Q: How does a binder grip a site that offers exposed tryptophan and methionine side chains among charged groups and bare loop backbone? The target is a thioredoxin-like protein from Haliotis, possibly a single domain of it.

Target sequence: MQMLTTKAGFDQALASSAGLVVVFFTADWSGPCRMMKPEAELMATKYSNVAFFMVNVDENSDTAEKCKIEGLPTFKFYKNGTEVDSLVGASGAGFEDKITHNQ

Starting minibinder: QNISERVLEDITYALYYFIYDGPVTSFSQALDYIQRKAGRDLDVDKDDVEEVQDAMDKDDYDELQRIKEESDDEDEAFEKIKDVVEDVLENQ

Structure prediction before any mutation:
């Protein structure tokens, strides 16, 4: 799962992806984020037609601020460069439900 | 010696509340939130929390999740999580 380290890289990832894009906003000090990372990697394998990316909010704060991240973990769902859904919190079942609903 | 009881308790408090979702997006926000829950200042920084979490494996996280789900009492959950943290730190 690719880490997007700049706002420009984030914008390009959304623009270049044809289908559903999922962005996992994370931080290394966040236990819930560390618990969700293996879940997100499993979903990336299971839903190979969905593009998955990560943003570390400490290392790419411009992106986190622009996306109005207010809690961690946050998953943002995009189609055609536009946010279509979001999920805040460490819910594996909730995460998969959002992926299937937005495909 | 290696780990004072106070440092162990502060790290445990940080990990206990970082396992629960909160409306925080920075370490300083998270620490402020946790200190309000604890009712005192904690002597813990981002490197301390990250170091313990780097030493944890999937089994450790599964155990913390189980404690969270099975404990009806916050004090009981805290003591069990403290045991996990202590074991992780001693086995580094």
């Amino acid at each position: 799962m690719q880490m997007l380290t700049t706002k420009a890289g984030f914008d390009q990832a959304l623009a270049s992806s044809a289908g559903l894009v999922v962005v996992f906003f994370t931080a290394d000090w966040s236990g819930p984020c560390r618990m969700m990372k293996p879940e997100a990697e499993l979903m990336a394998t299971k839903y190979s037609n969905v593009a998955f990316f990560m943003v570390n909010v400490d290392e790419n704060s411009d992106t986190a601020e622009k996306c109005k991240i207010e809690g961690l973990p946050t998953f943002k769902f995009y189609k055609n460069g536009t946010e279509v859904d979001s999920l805040v919190g460490a819910s594996g079942a909730g995460f998969e439900d959002k992926i299937t609903h937005n495909q | 010696q290696n780990i004072s009881e106070r440092v162990l308790e502060d790290i445990t408090y940080a990990l206990y509340y970082f396992i629960y979702d909160g409306p925080v997006t920075s370490f300083s926000q998270a620490l402020d939130y946790i200190q309000r829950k604890a009712g005192r200042d904690l002597d813990v920084d981002k490197d301390d929390v990250e170091e313990v979490q780097d030493a944890m494996d999937k089994d450790d996280y599964d155990e913390l999740q189980r404690i969270k789900e099975e404990s009806d009492d916050e004090d009981e959950a805290f003591e069990k999580i403290k045991d996990v943290v202590e074991d992780v730190l001693e086995n580094q």

A: It has to cover greasy surface without leaving polar groups buried and unpaired. Every structure and binding verdict here is computed, not measured. Each mutant is built on the best design so far, the incumbent, and compared with it.

Q: Which is predicted to bind more strongly, the starting design or a mutant with valine in place of Lys58?

A: Neither; they look equivalent in the prediction. This position in the binder's fourth helix makes no lasting target contact with either side chain, and lysine stays.

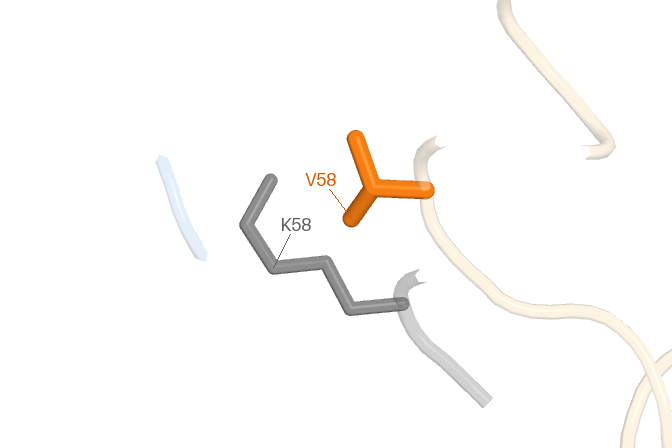
Valine (orange) in place of Lys58 (gray), with no target residue, blue in other close-ups, near enough to draw. In every panel, a dashed line is a polar contact in that particular model; some don't hold up in repeat predictions, and the text doesn't count them.

Q: Is isoleucine in place of Phe27 positive, negative or null for predicted affinity?

A: Negative, the prediction suggests. Phe27, in the second helix, rests against the target's Trp29, and the mutant cannot be placed reliably on the target. A branched side chain probably substitutes poorly for the broad ring.

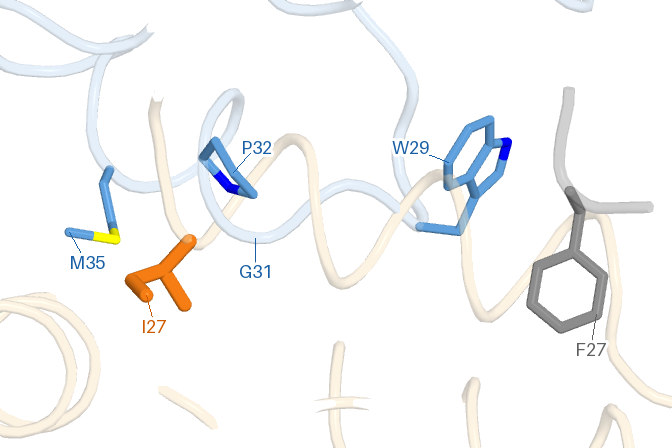
Isoleucine in place of Phe27, overlaid on the earlier pose near target Trp29, Gly31, Pro32 and Met35.

Q: Do tyrosine in place of Phe18, valine in place of Ile19 and phenylalanine in place of Thr25 improve or spoil modelled binding?

A: Together they tend to spoil predicted binding. Among these binder loop residues, Phe18 meets target Trp29, Ile19 grazes Pro32 and Met35, and Thr25 lies along Ile69, Glu70 and Gly71. The mutant has no trustworthy bound arrangement, and no single swap can be blamed.

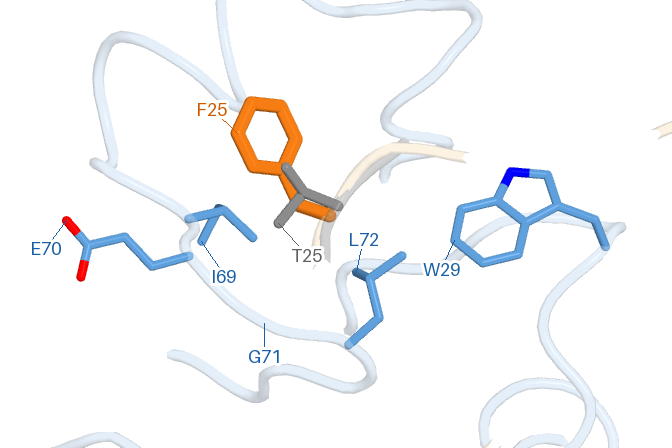
Phenylalanine in place of Thr25, with target Trp29 and Ile69 through Leu72.

Q: Is lysine in place of Val49 better, worse or the same?

A: Worse, as modelled. Val49, in the third helix, touches target Trp29, whereas lysine leaves the binder's placement uncertain. A long, charged side chain likely suits that ring less than a compact, nonpolar one.

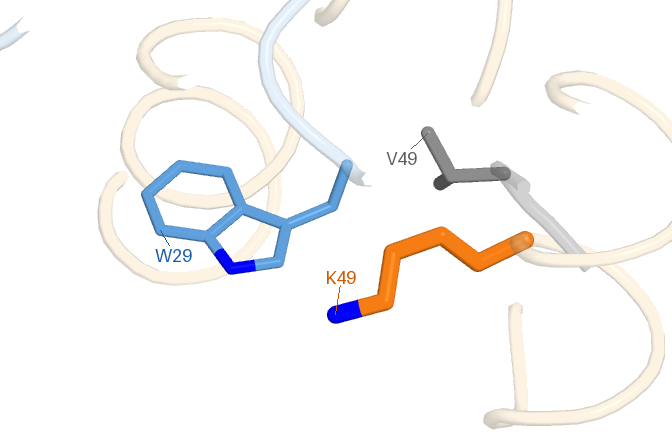
Lysine in place of Val49, overlaid on the earlier pose beside target Trp29.

Q: Is asparagine in place of Tyr61 predicted to be an improvement?

A: No, a step backward. Tyr61 reaches from the fourth helix to target Arg34 and Met35, and with asparagine no convincing complex emerges. The shorter side chain probably cannot cover their nonpolar stretches.

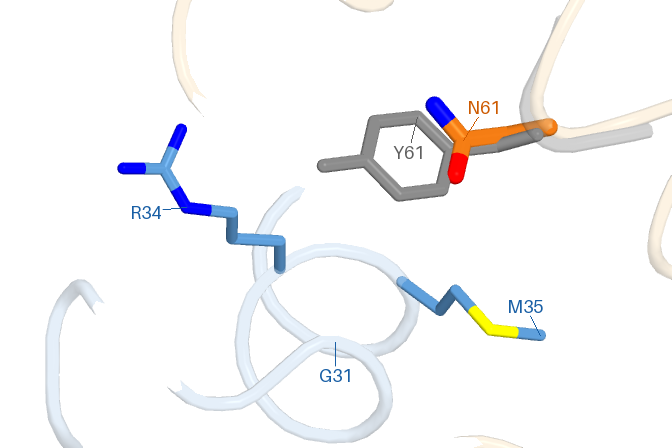
Asparagine in place of Tyr61, overlaid on the earlier pose near target Gly31, Arg34 and Met35.

Q: Is methionine in place of Ile19 expected to weaken or strengthen binding?

A: Neither; predicted binding holds steady. Isoleucine skims target Pro32 and Met35, while methionine settles against Gly31, and binder Lys46 gains a salt bridge to target Asp58. These contacts bring no clear benefit, so the starting design remains the incumbent.

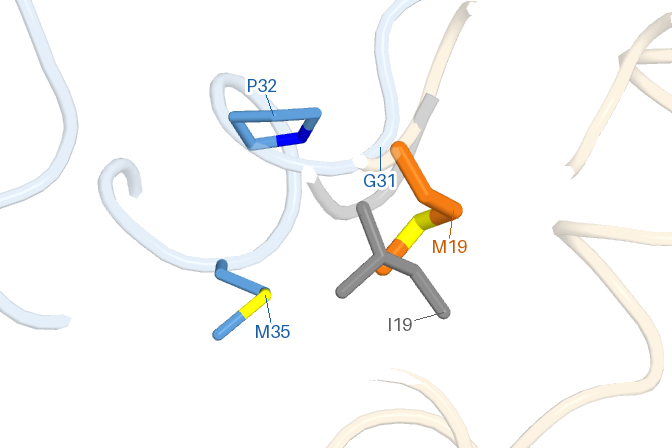
Methionine in place of Ile19, with target Gly31, Pro32 and Met35.

Q: How does leucine in place of Gln53 rank against the incumbent?

A: The mutant appears stronger in the prediction and becomes the incumbent. Glutamine, in the third helix, hydrogen-bonds to the backbone of target Trp29 and Gly31 and leans on Arg34. Leucine gives up those bonds but fits against the same residues, suggesting that nonpolar cover is worth more at this position.

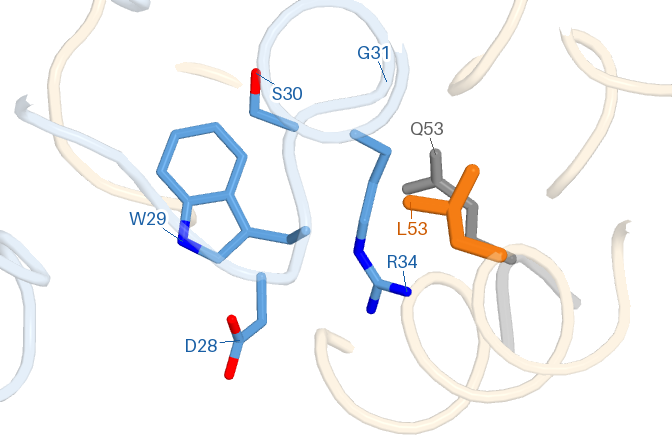
Leucine in place of Gln53, with target Asp28 through Gly31 and Arg34.

Q: How does alanine in place of Pro23 rate for predicted affinity?

A: Most likely null, as computed. The loop proline brushes target Glu70, and alanine brushes Gly71 too. Binder Gly22 gains a backbone hydrogen bond with target Leu72, to no evident advantage, so proline stays.

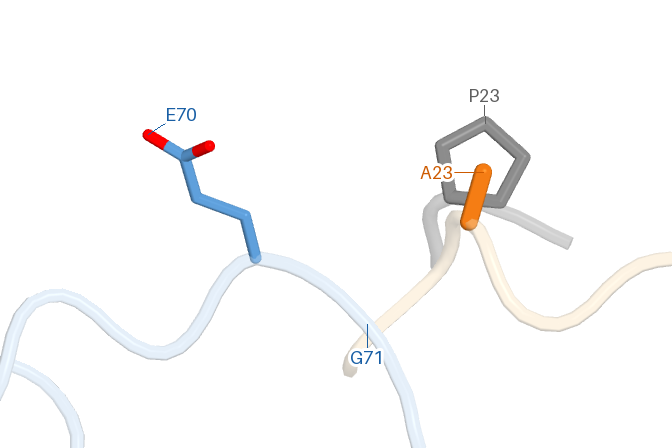
Alanine in place of Pro23, with target Glu70 and Gly71.

Q: Does glutamine in place of Gly22 tend to improve or spoil computed binding?

A: It tends to improve predicted binding, and it joins Leu53 in the incumbent. Both glycine and glutamine make only glancing contact with target Gly71 and Leu72, so the contacts do not explain the gain. Replacing glycine may make this binder loop less floppy.

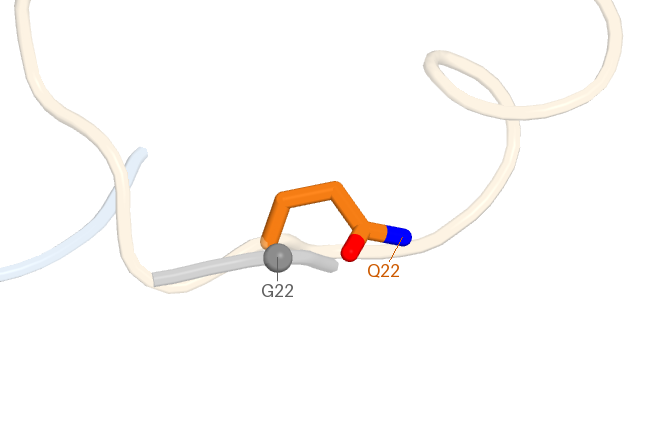
Glutamine in place of Gly22, with no target residue near enough to draw.

Q: Is a mutant with phenylalanine in place of Ile19, alanine in place of Pro23 and isoleucine in place of Val24 better, worse or the same?

A: Worse, by prediction. Phe19 sits more fully on target Gly31, Pro32 and Met35, Ala23 stays peripheral, and Ile24 only grazes Trp29, which valine rests against. Binder Gln22 gains a backbone hydrogen bond with target Leu72, but binder Asp21 loses target Gly89 and Ala90, and binder Ala30 loses Trp29. The losses may outweigh the gains.

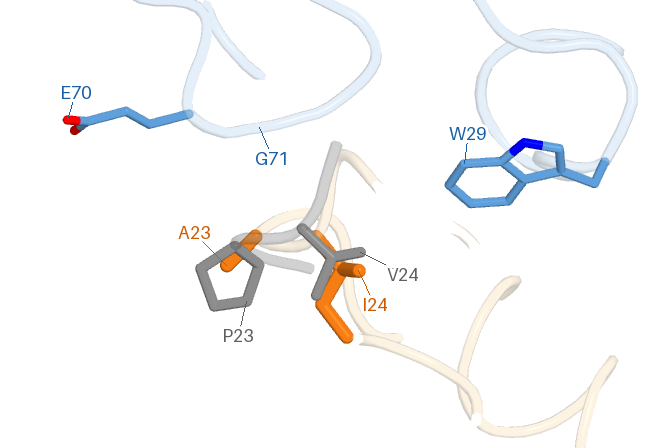
Isoleucine in place of Val24 and alanine in place of Pro23, with target Trp29, Glu70 and Gly71.

Q: Is isoleucine in place of Val24 an improvement on its own?

A: No, a predicted step backward. Both side chains lie against target Trp29, but binder Asp21 loses its hydrogen bond to the backbone of target Ala90. The extra bulk may shift the loop unfavorably in this incumbent.

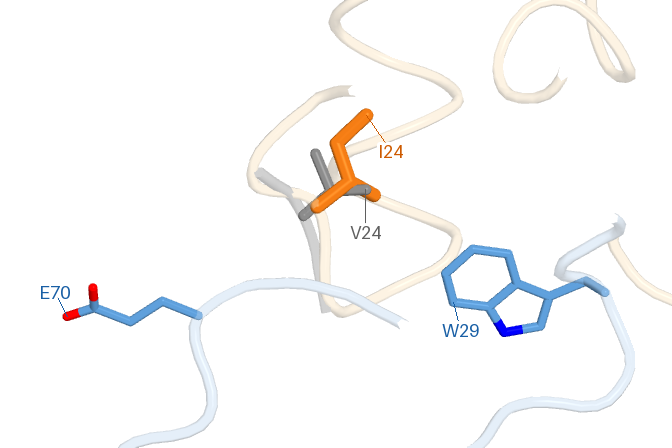
Isoleucine in place of Val24, with target Trp29 and Glu70.

Q: Is proline in place of Thr25 expected to weaken or strengthen binding?

A: It weakens modelled binding. Threonine spans target Ile69, Glu70 and Gly71, while proline keeps only Glu70. Its constrained backbone may stop the binder's loop from following the target's.

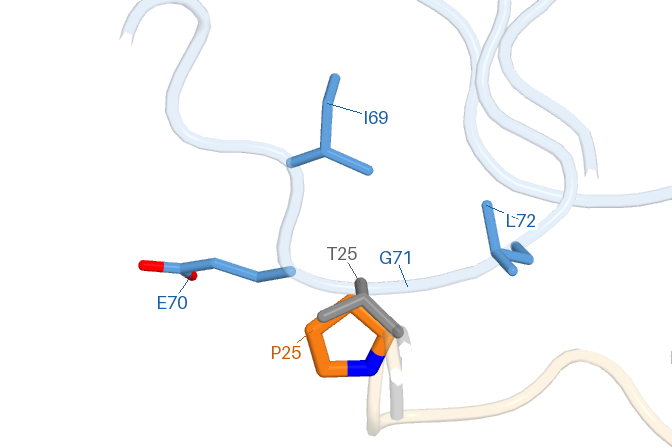
Proline in place of Thr25, with target Ile69 through Leu72.

Q: Which has the stronger predicted binding, the incumbent or a mutant with asparagine in place of Phe18, phenylalanine in place of Ile19 and isoleucine in place of Val24?

A: The mutant comes out ahead in the prediction, and all three swaps are carried forward. Where Phe18 simply leans on target Trp29, Asn18 hydrogen-bonds to the backbone of Trp29 and Gly31, and its own backbone also bonds to Gly31. Phe19 covers target Gly31 and Met35, while Ile24 keeps the Trp29 contact and adds a backbone bond with Leu72. Binder Tyr20 now meets target Pro32, although binder Asp21 lets go of Gly89 and Ala90.

Phe19 and Ile24 also occur in a losing mutant, so their value seems to depend on their neighbors. Asn18 may anchor the loop in a way that accommodates them, but no mutant isolates it.

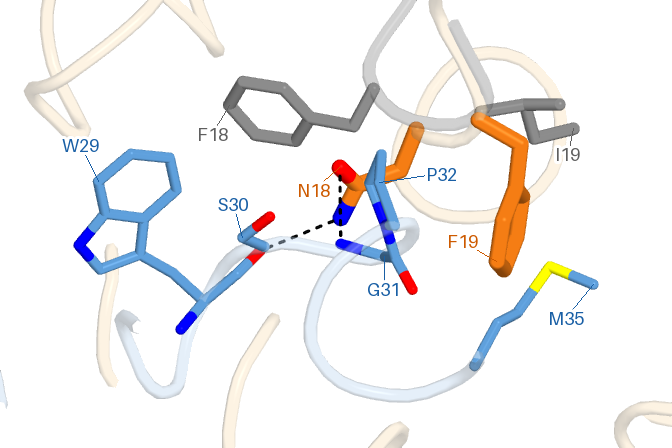
Asparagine in place of Phe18 and phenylalanine in place of Ile19, with target Trp29 through Pro32 and Met35.

Q: Is lysine in place of Asp62 positive, negative or null?

A: Null for predicted affinity, most likely. Neither residue at this fourth-helix position keeps contact with the target, which may be why reversing the charge matters little. Aspartate stays.

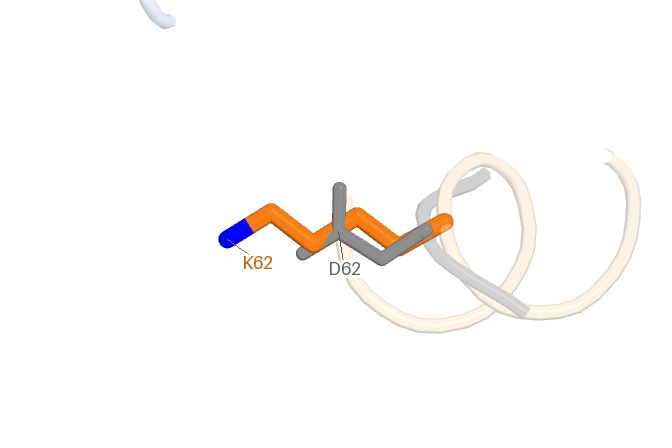
Lysine in place of Asp62, with no target residue near enough to draw.

Q: Do glycine in place of Gln35, leucine in place of Tyr61 and lysine in place of Asp62 improve or spoil modelled binding?

A: They are predicted to spoil it severely. Binder positions 35 and 62 have no steady target contact before or after, and leucine, like tyrosine, meets target Arg34. Yet binder Asn18 loses its hydrogen bonds to Trp29 and Gly31, and new packing by binder Phe19, Tyr20 and Leu53 does not compensate. Since Lys62 alone looks neutral, glycine may loosen the second helix or leucine may reseat the binder, but these possibilities cannot be separated.

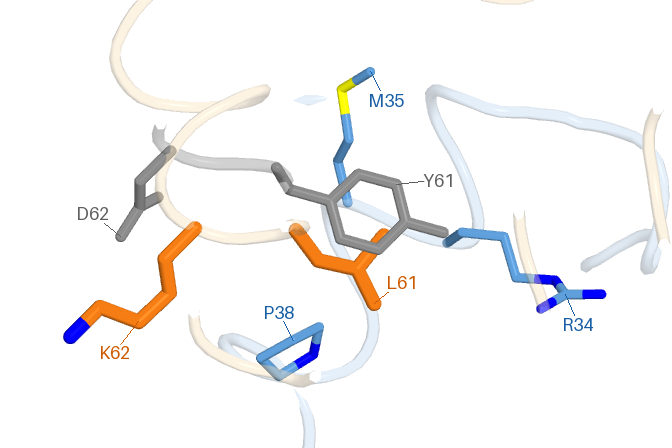
Leucine in place of Tyr61 and lysine in place of Asp62, with target Arg34, Met35 and Pro38.

Q: Is phenylalanine in place of Ile24 better, worse or the same?

A: Worse, as computed. The backbone bond with target Leu72 survives, but the packing against Trp29 goes. Binder Asn18 picks up target Ser30 while losing its backbone-to-backbone bond with Gly31, and binder Tyr20 leaves Pro32. The ring is probably too bulky to sit where isoleucine does.

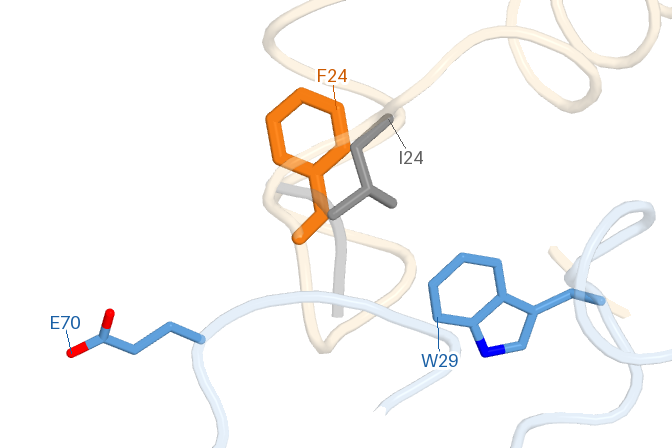
Phenylalanine in place of Ile24, with target Trp29 and Glu70.

Q: Which design comes out best overall?

A: The one carrying Asn18, Phe19, Gln22, Ile24 and Leu53. It is predicted to bind far better than the start, with a confidently modelled interface.

Final sequence: QNISERVLEDITYALYYNFYDQPITSFSQALDYIQRKAGRDLDVDKDDVEEVLDAMDKDDYDELQRIKEESDDEDEAFEKIKDVVEDVLENQ

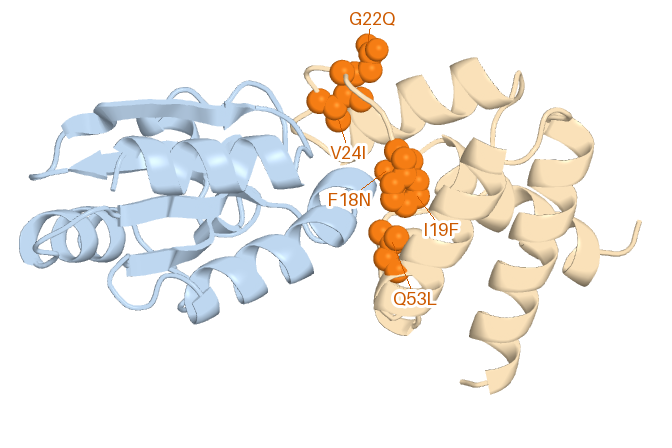
The final complex, with the target pale blue, the binder pale orange and side chains that differ from the start as orange spheres.

Q: What does this target want from a binder?

A: The predictions favor a largely nonpolar collar around target Trp29: an aromatic ring at binder position 27, compact residues at 30 and 49, and aliphatic ones at 24 and 53, with Lys46 and Glu50 alongside. On the target's helix, Arg34 takes a salt bridge from binder Asp54 and packing from Leu53 and Tyr61, while Met35 meets binder Phe19 and Gln65.

In the binder's loop, they favor Asn18, Phe19 and Ile24 as a set, combining packing with hydrogen bonds to the target's backbone, plus glutamine over glycine at 22 and threonine at 25. They disfavor isoleucine at 27, lysine at 49, asparagine at 61, proline at 25, phenylalanine at 24, and Ile24 introduced alone. Above all, they disfavor the combination of Gly35, Leu61 and Lys62.